Reshaping a minibinder against a Streptosporangiales N-acetyltransferase domain-containing protein

Target sequence: MHSNTVNPTTRLLTLRAATGADLPGVLALLAETADWLNGRGVRQWPAGGFPAERIAPLIEEGTMYLLDGEEGPAATLALDGQADPEFWAAGDDPGSALYVHKLSVARAHSGRGLGEALLDWAGLRVLAMGRKWLRLDCSKDNTRLQDYYRDQRFAHLRTVDLPHRASGALFQRAGGLRGRALGTAMPFVDWRGSSVRQHV

Starting binder sequence: MEFDSEDELVSFFRILFEELYELVKEYANTKDKEEKAELKSSIMFFNELIYDLIANHSSLFDIYDEMVDYYQNQ

Predicted starting complex, target first:
């Protein structure tokens, strides 16, 4: 039993759907992550993050989730049923999956396994929605990120190499499969709003 | 853990979730540092039990979603 793997003196983290009031904090977190990556020479996200026009619809649809931190969101994840048609064809059965986007962990909370836990949580959502797969696409050229997903027990399906897209490495994992070690406690409680208002 | 019926499993699960909800509410209203730490440890214990039940009994996913919705709107 792993009853003592959680530091009892740190703030309890809760996972919930973002609301309109959360938009500034979500934008700030995504900008922090983008700037941190760019400052280390990792060109994954645009400098300064994403414009509100790209993020606000995810919040309005109820597909942006966050972990509540003391001074704003500790992490974000967008999860929906929308398969990018340039990557996922009819033969992939795109309706059999949920898709992860915009996974980010605040630098102050890095190294605590929050990203891994959010991916495991997303897998439970796949099962709750009666679906089979948790899927994502990531940069074709970011081998460290691809290795991270392999370490999280995602299978690399293929790489779709489109000249106009930086992304194209396609990954999936069975919904019920945990990437985190057995017996590792979930570091947050799920406090989502009603009936999983995901856009599927 | 063993259960004589699905109804016993569901009843036990609901009780665990009710305890989790009450502990989270108490945590939010407590300012004493030692009490908050004890509450957090208890919350994480019940959270782990709930997660383990869901992982071993997929029929509980819909019930879990229902209970999150109910208690979040309390």

The target is an N-acetyltransferase domain-containing protein from Streptosporangiales, and the binder is a three-helix protein of 74 residues. The site on the target combines a helix carrying Leu124, Arg125, Leu127 and Ala128, an N-terminal loop around Leu12, and a long loop running from Arg178 past Trp191.

The structures and binding effects described here are all computed, so they are plausible estimates rather than measurements. Each design makes replacements in the template, meaning the best binder so far. Residues belong to the binder unless identified as the target's.

Problem: Is Val24→Ile + Lys40→Thr + Gln72→Ser harmful or helpful to the complex with the target?

Solution: Very helpful, by prediction. In helix 1, the larger Ile24 keeps its contact with target Trp191 and also reaches target Val189. In helix 2, Thr40 gives up lysine's hydrogen bonds to the target's N-terminal loop. In helix 3, Ser72 hydrogen-bonds to the backbone of target Gly193, whereas glutamine bonds to target Trp191. Fuller nonpolar packing and new backbone bonds may outweigh the losses, though no replacement can be credited alone. This design becomes the template.

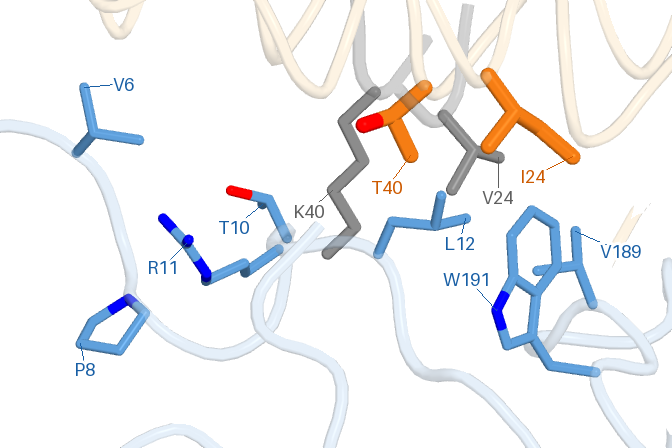
Lys40→Thr and Val24→Ile near target Thr10, Leu12, Val189 and Trp191, with old side chains gray, new ones orange and target residues blue. These views use one predicted model apiece and draw its polar contacts as dashes; the text counts only contacts that most of the models share.

Problem: Does binding get worse or better with Tyr21→Asn + Lys33→Arg?

Solution: Much worse, the prediction says. Tyr21 in helix 1 rests against target Trp191, while the small, polar Asn21 offers a hydrogen bond instead. Arg33 gains a contact with target Thr9, and other binder side chains close in on target Trp191, but these apparently cannot make up for the missing ring.

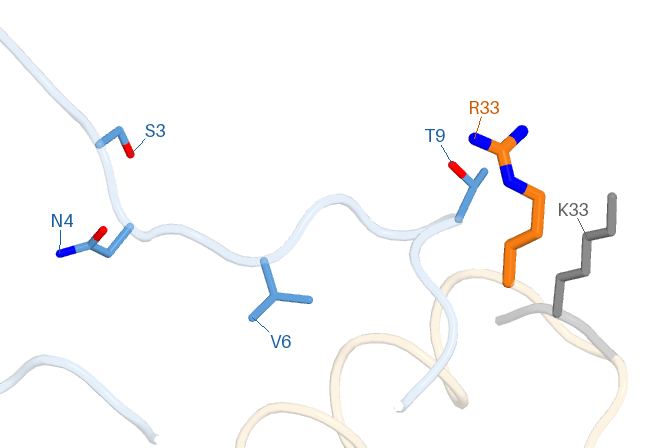
Lys33→Arg with target Ser3, Asn4, Val6 and Thr9.

Problem: Does Ala55→Gly + Asp65→Ser lose or gain affinity relative to the template?

Solution: It loses a great deal of predicted affinity, and the binder cannot be placed reliably. Asp65 in helix 3 forms salt bridges with target Arg125 and Arg192, which neutral serine cannot reproduce. Ala55 only grazes target Leu124, but glycine may also loosen helix 2.

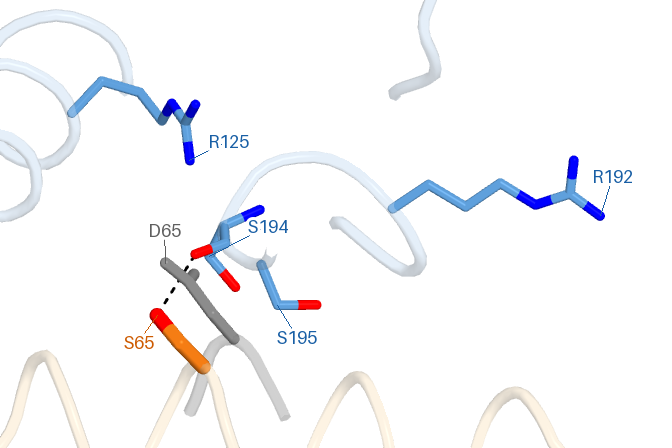
Asp65→Ser with target Arg125 and Arg192.

Problem: Is the Tyr51→Phe + Asp65→Pro + Asp69→Arg design a poorer binder than the template?

Solution: Yes, it is modelled as far poorer, with no dependable bound arrangement. Proline removes the charge that pairs with target Arg125 and Arg192 and probably distorts helix 3. Tyr51, lying against target Trp121, Leu124 and Met186, loses its hydroxyl, and position 69 reverses its charge near target Gly193. Their separate effects are unknown.

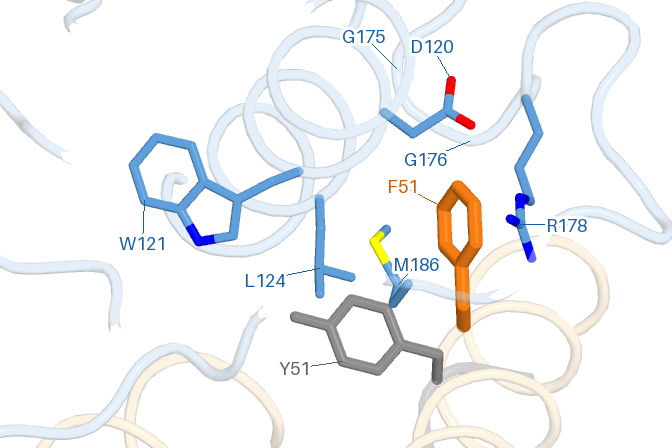
Tyr51→Phe among target Asp120, Trp121, Leu124 and Met186.

Problem: Is Ile43→Met + Phe61→Ile worse at binding than the template?

Solution: Yes, it is predicted to be worse. Met43 keeps the contact with target Leu12 and adds target Val200, while Ile61 meets the same target Leu124, Leu127 and Ala128 as phenylalanine. However, Tyr27 loses its packing and backbone hydrogen bond with target Leu12. Methionine may disturb that corner, or isoleucine may cover the target helix less well than a flat ring.

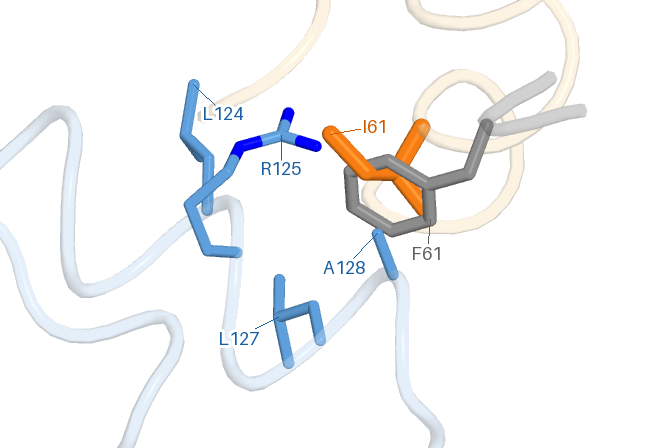
Phe61→Ile beside target Leu124, Arg125, Leu127 and Ala128.

Problem: Does Tyr64→Arg + Asp65→Tyr + Ser72→Ile harm or help the complex?

Solution: It is expected to do great harm, and no trustworthy complex emerges. In the template, Tyr64 hydrogen-bonds to target Asp190, Asp65 pairs with target Arg125 and Arg192, and Ser72 bonds to the backbone of target Gly193. Removing an acid while adding a positive charge probably suits this arginine-bearing patch poorly.

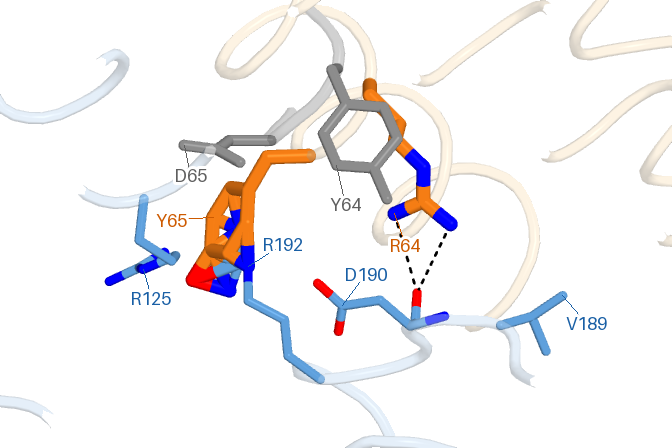
Asp65→Tyr and Tyr64→Arg with target Arg125, Asp190 and Arg192.

Problem: Can you tell me whether binding gets worse or better with Tyr21→Trp + Glu48→Ile?

Solution: Far worse in the prediction, which leaves the binder's position uncertain. Glu48 in helix 2 forms salt bridges with target Arg178 and Arg180 and hydrogen-bonds to the backbone of target Met186. An isoleucine side chain can do neither. The bulkier Trp21 might also fit less easily against target Trp191.

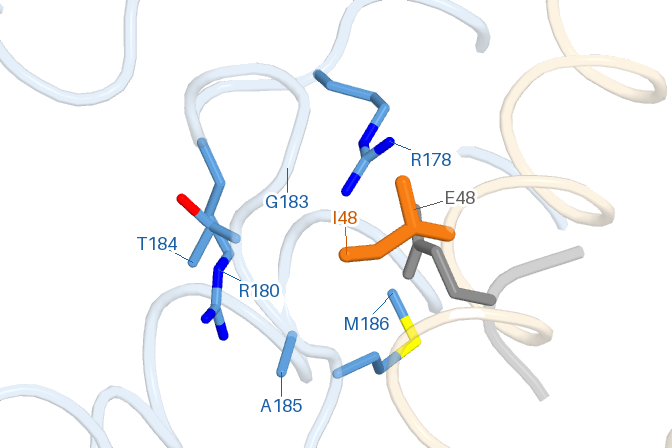
Glu48→Ile with target Arg178, Arg180, Ala185 and Met186.

Problem: Relative to the template, is affinity lost or gained with Lys36→Ala + Tyr51→Phe?

Solution: Computed affinity falls sharply, and no clear binding mode remains. Lys36 only brushes target Val200, and phenylalanine could in principle preserve Tyr51's packing against target Trp121, Leu124 and Met186, so the contacts do not explain the result. Both designs containing Phe51 fare badly, which hints that the hydroxyl matters without proving it.

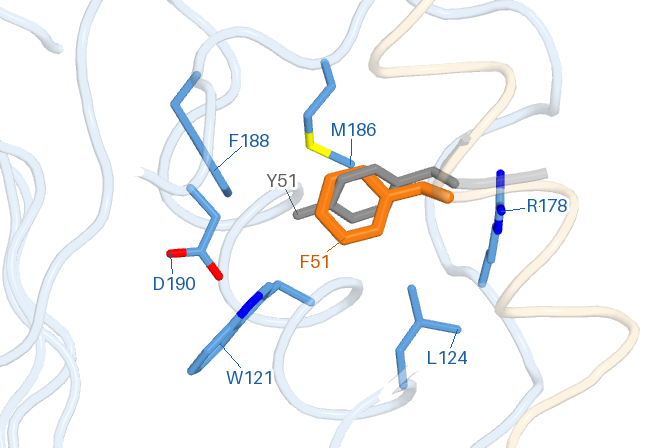
Tyr51→Phe with target Trp121, Leu124, Arg178 and Met186.

Problem: Does Ile43→Ala + Ala55→Val make a poorer binder than the template?

Solution: No, a better one, as modelled. Both positions lie in helix 2. Ala43 retains only a light touch on target Leu12, where isoleucine packs, and Val55 skims target Leu127 as well as target Leu124. These faint contacts hardly explain the gain, though alanine favors helices and valine offers more nonpolar surface. Both replacements are carried into the new template.

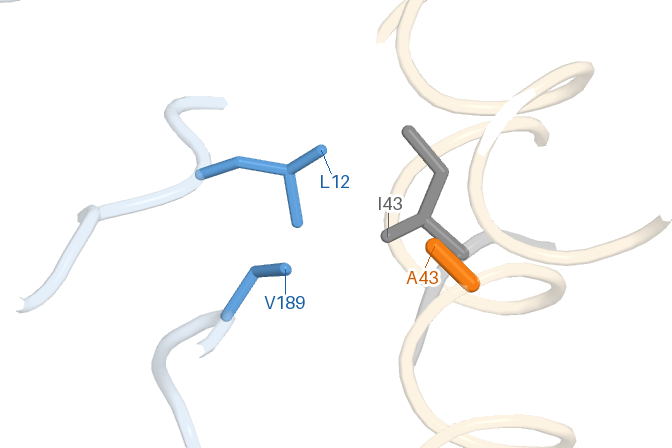
Ile43→Ala beside target Leu12 and Val189.

Problem: Is the Asn47→Asp + Glu48→Pro design worse at binding than the template?

Solution: Yes, it is predicted to be much worse, with no reliable placement. Asn47 hydrogen-bonds to the backbone of target Met186 and Phe188, and aspartate lacks its donor amide group. Pro48 removes the salt bridges to target Arg178 and Arg180 and probably kinks helix 2.

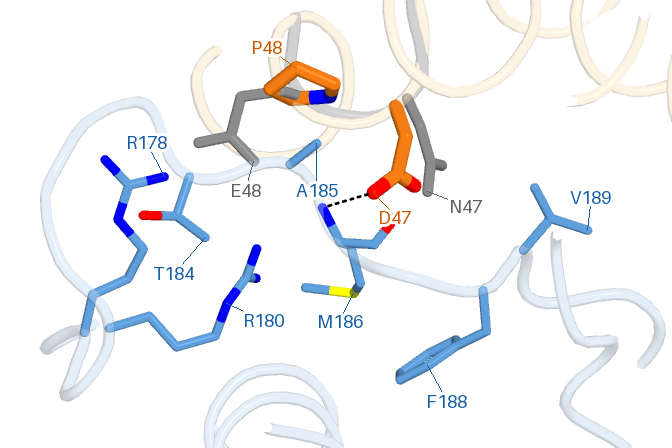
Glu48→Pro and Asn47→Asp with target Arg178, Arg180, Met186 and Phe188.

Problem: Is Ala28→Met + Met44→Leu harmful or helpful to the complex?

Solution: Helpful, according to the prediction. Ala28 in helix 1 scarcely reaches the target, whereas Met28 lies against target Trp191. Leu44 in helix 2 keeps methionine's contacts with target Leu12 and Pro187 and adds target Phe188. Val55 also settles against target Leu124 and Gly176. Broader hydrophobic packing is the likely benefit, and this design becomes the template.

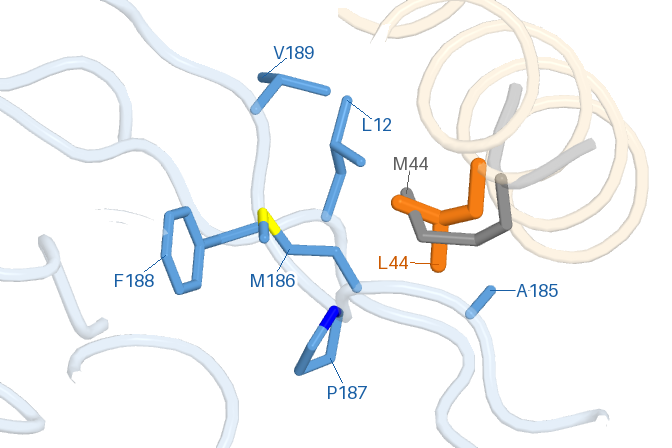
Met44→Leu among target Leu12, Pro187 and Phe188.

Problem: Does binding become worse or better with Ile24→Met + Phe61→Gln?

Solution: It is expected to become far worse, and the modelled complex is unconvincing. Polar glutamine replaces the ring covering target Leu124, Leu127 and Ala128, probably a poor match for that nonpolar patch. Flexible methionine may also fail to reproduce Ile24's fit among target Leu12, Val189 and Trp191.

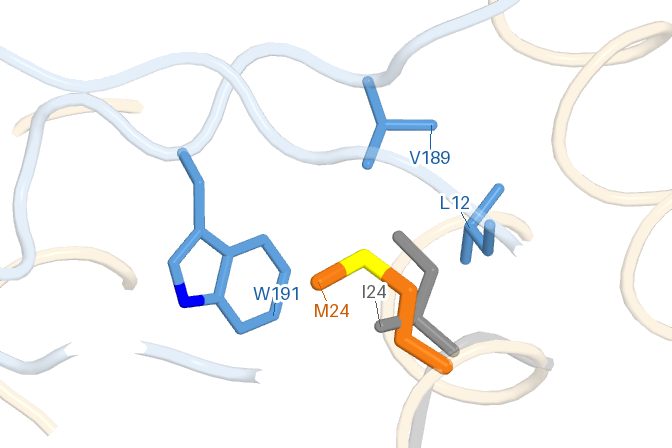
Ile24→Met near target Leu12, Val189 and Trp191, with the variant laid onto the template's pose.

Problem: Does the Tyr27→Trp + Leu44→Val design lose or gain affinity?

Solution: Neither, as predicted affinity stays about the same. Trp27 loses tyrosine's hydrogen bond to the backbone of target Leu12 but still packs there and reaches target Val200. The shorter Val44 makes only glancing contacts. The larger ring may offset the lost packing, or both positions may simply be tolerant. The template is unchanged.

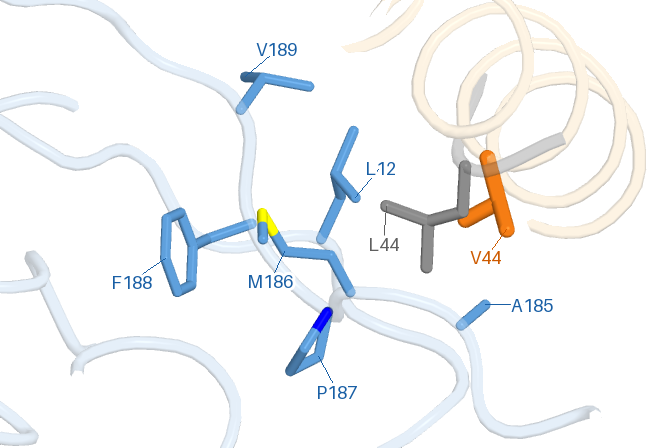
Leu44→Val with target Leu12, Ala185, Met186 and Pro187.

Problem: Is the Leu44→Phe + Tyr51→Arg design a poorer binder than the template?

Solution: Yes, far poorer by computation. Phe44 retains leucine's partners and adds target Ala185 and Met186. Arg51 hydrogen-bonds to the backbone of target Asp120, but abandons tyrosine's packing with target Leu124 and Met186 and brings positive charge close to target Arg178. Glu48 also loses its salt bridge to target Arg180. Repulsion and lost packing plausibly contribute.

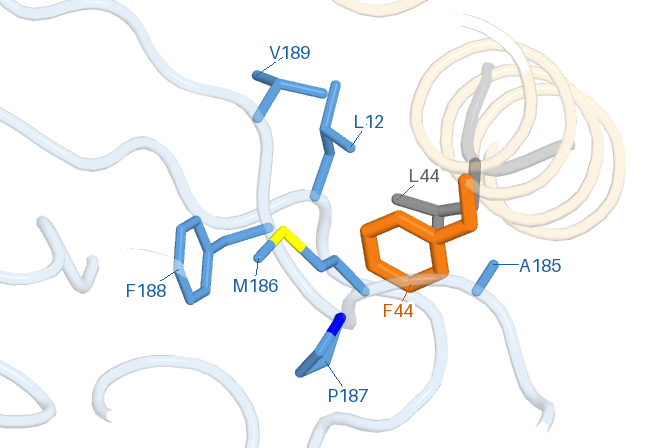
Leu44→Phe with target Leu12, Ala185, Met186, Pro187 and Phe188.

Problem: Is Leu44→Phe + Ser72→Ala worse at binding than the template?

Solution: Yes, it is modelled as worse. Ala72 stays against target Trp191 but lacks the hydroxyl that bonds to the backbone of target Gly193 and Ser194, and neighboring Asn73 loses its bond to target Gly193. Phe44 picks up target Val6 and Ala185 while leaving target Phe188. A looser hold at the end of helix 3 may be responsible, though the larger ring could share the blame.

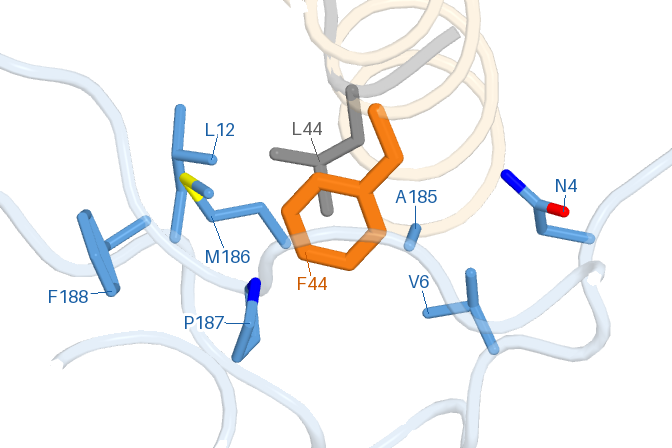
Leu44→Phe near target Val6, Leu12, Ala185 and Pro187.

Problem: Is the complex harmed or helped by Asn47→Asp + Asp65→Ser?

Solution: It is greatly harmed in the prediction, which finds no settled position for the binder. Asp47 may be unable to keep asparagine's hydrogen bond to the backbone of target Phe188, and Ser65 cannot form salt bridges with target Arg125 and Arg192. Net charge is unchanged, which suggests that the location of an acid matters.

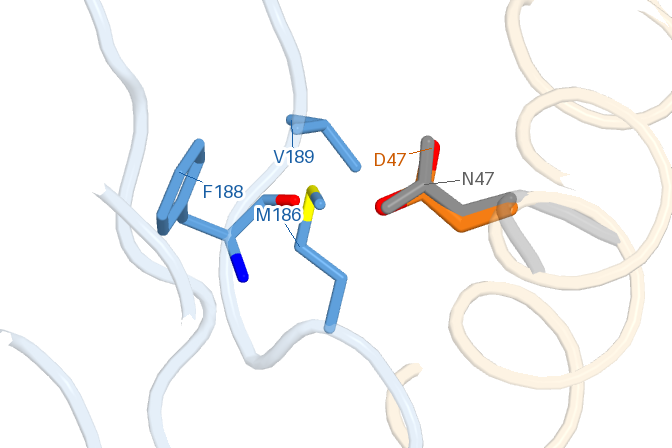
Asn47→Asp near target Met186, Phe188 and Val189, with the variant overlaid on the template's pose.

Problem: Is binding worse or better with Tyr21→Phe + Tyr64→Glu?

Solution: Much worse, as computed, and the bound geometry is uncertain. In this template Tyr21 both packs against target Trp191 and hydrogen-bonds to the backbone of target Asp190, a bond phenylalanine's ring cannot make. Tyr64 also bonds to target Asp190, and glutamate there would probably repel that acid.

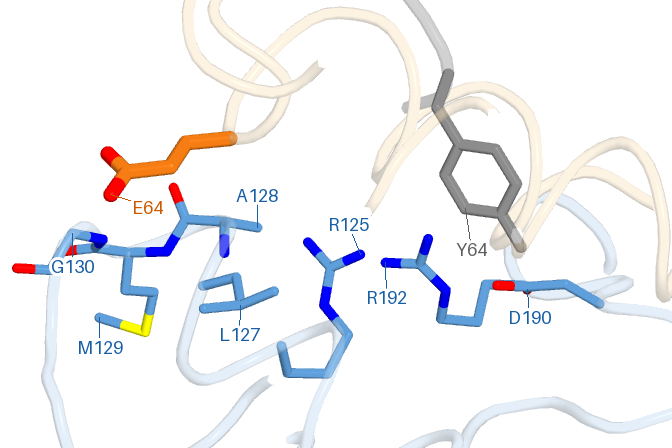
Tyr64→Glu near target Arg125, Asp190 and Arg192, with the variant laid onto the template's pose.

Problem: Does Lys36→Arg + Ile54→Val + Phe61→Val lose or gain affinity relative to the template?

Solution: It loses predicted affinity by a wide margin, and the binder shifts on the target. Ile54 and Phe61 both press against target Leu124 in the template. Afterwards Val54 has no consistent partner, Val61 meets target Ala181, and position 36 moves from near target Thr10 to target Gly130. The smaller side chains may be too short to hold the binder on the target helix.

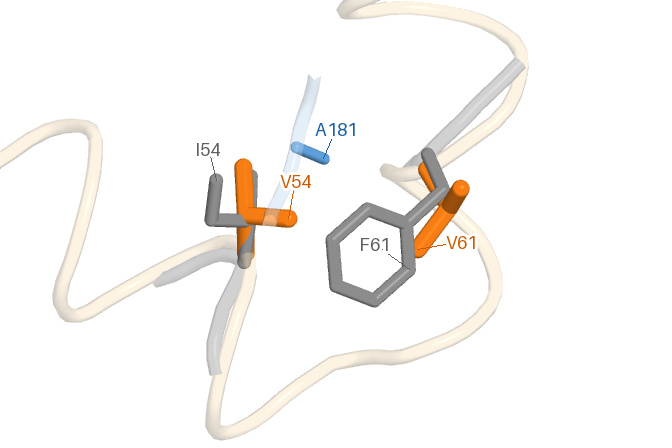
Phe61→Val and Ile54→Val with target Ala181, showing the old binder laid onto the new pose.

The best design overall carries Val24→Ile + Ala28→Met + Lys40→Thr + Ile43→Ala + Met44→Leu + Ala55→Val + Gln72→Ser. It is predicted to bind far better than the starting binder, with a confidently modelled interface.

Its sequence is: MEFDSEDELVSFFRILFEELYELIKEYMNTKDKEEKAELTSSALFFNELIYDLIVNHSSLFDIYDEMVDYYSNQ

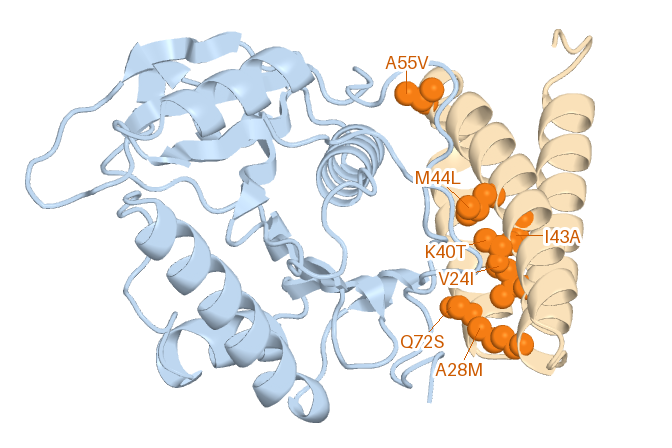
The whole final complex, with the target pale blue, the binder pale orange and side chains that differ from the start as orange spheres.

What does this target want from a binder? Because the replacements come in groups, the lesson for each position is an inference. The predictions favor hydrophobic cover in two areas. Tyr21, Ile24 and Met28 gather around target Trp191, with Tyr27 and Leu44 against nearby target Leu12. Tyr51, Ile54, Val55 and Phe61 cover the target helix around Leu124. A small alanine serves at 43, and valine at 44 is tolerated alongside tryptophan at 27.

Around this packing, the predictions favor well-placed polar groups: an acid at 48 for target Arg178 and Arg180, another at 65 for target Arg125 and Arg192, and tyrosines at 21 and 64 for target Asp190. Small, neutral hydrogen-bonding residues, namely Thr40, Asn47, Ser72 and Asn73, hold the backbone of the target's loops. The predictions disfavor designs that remove those acids, put proline or glycine into the contacting helices, shrink Phe61 or make it polar, replace the tyrosines at 21, 51 or 64, or bring a charge up against a like charge on the target.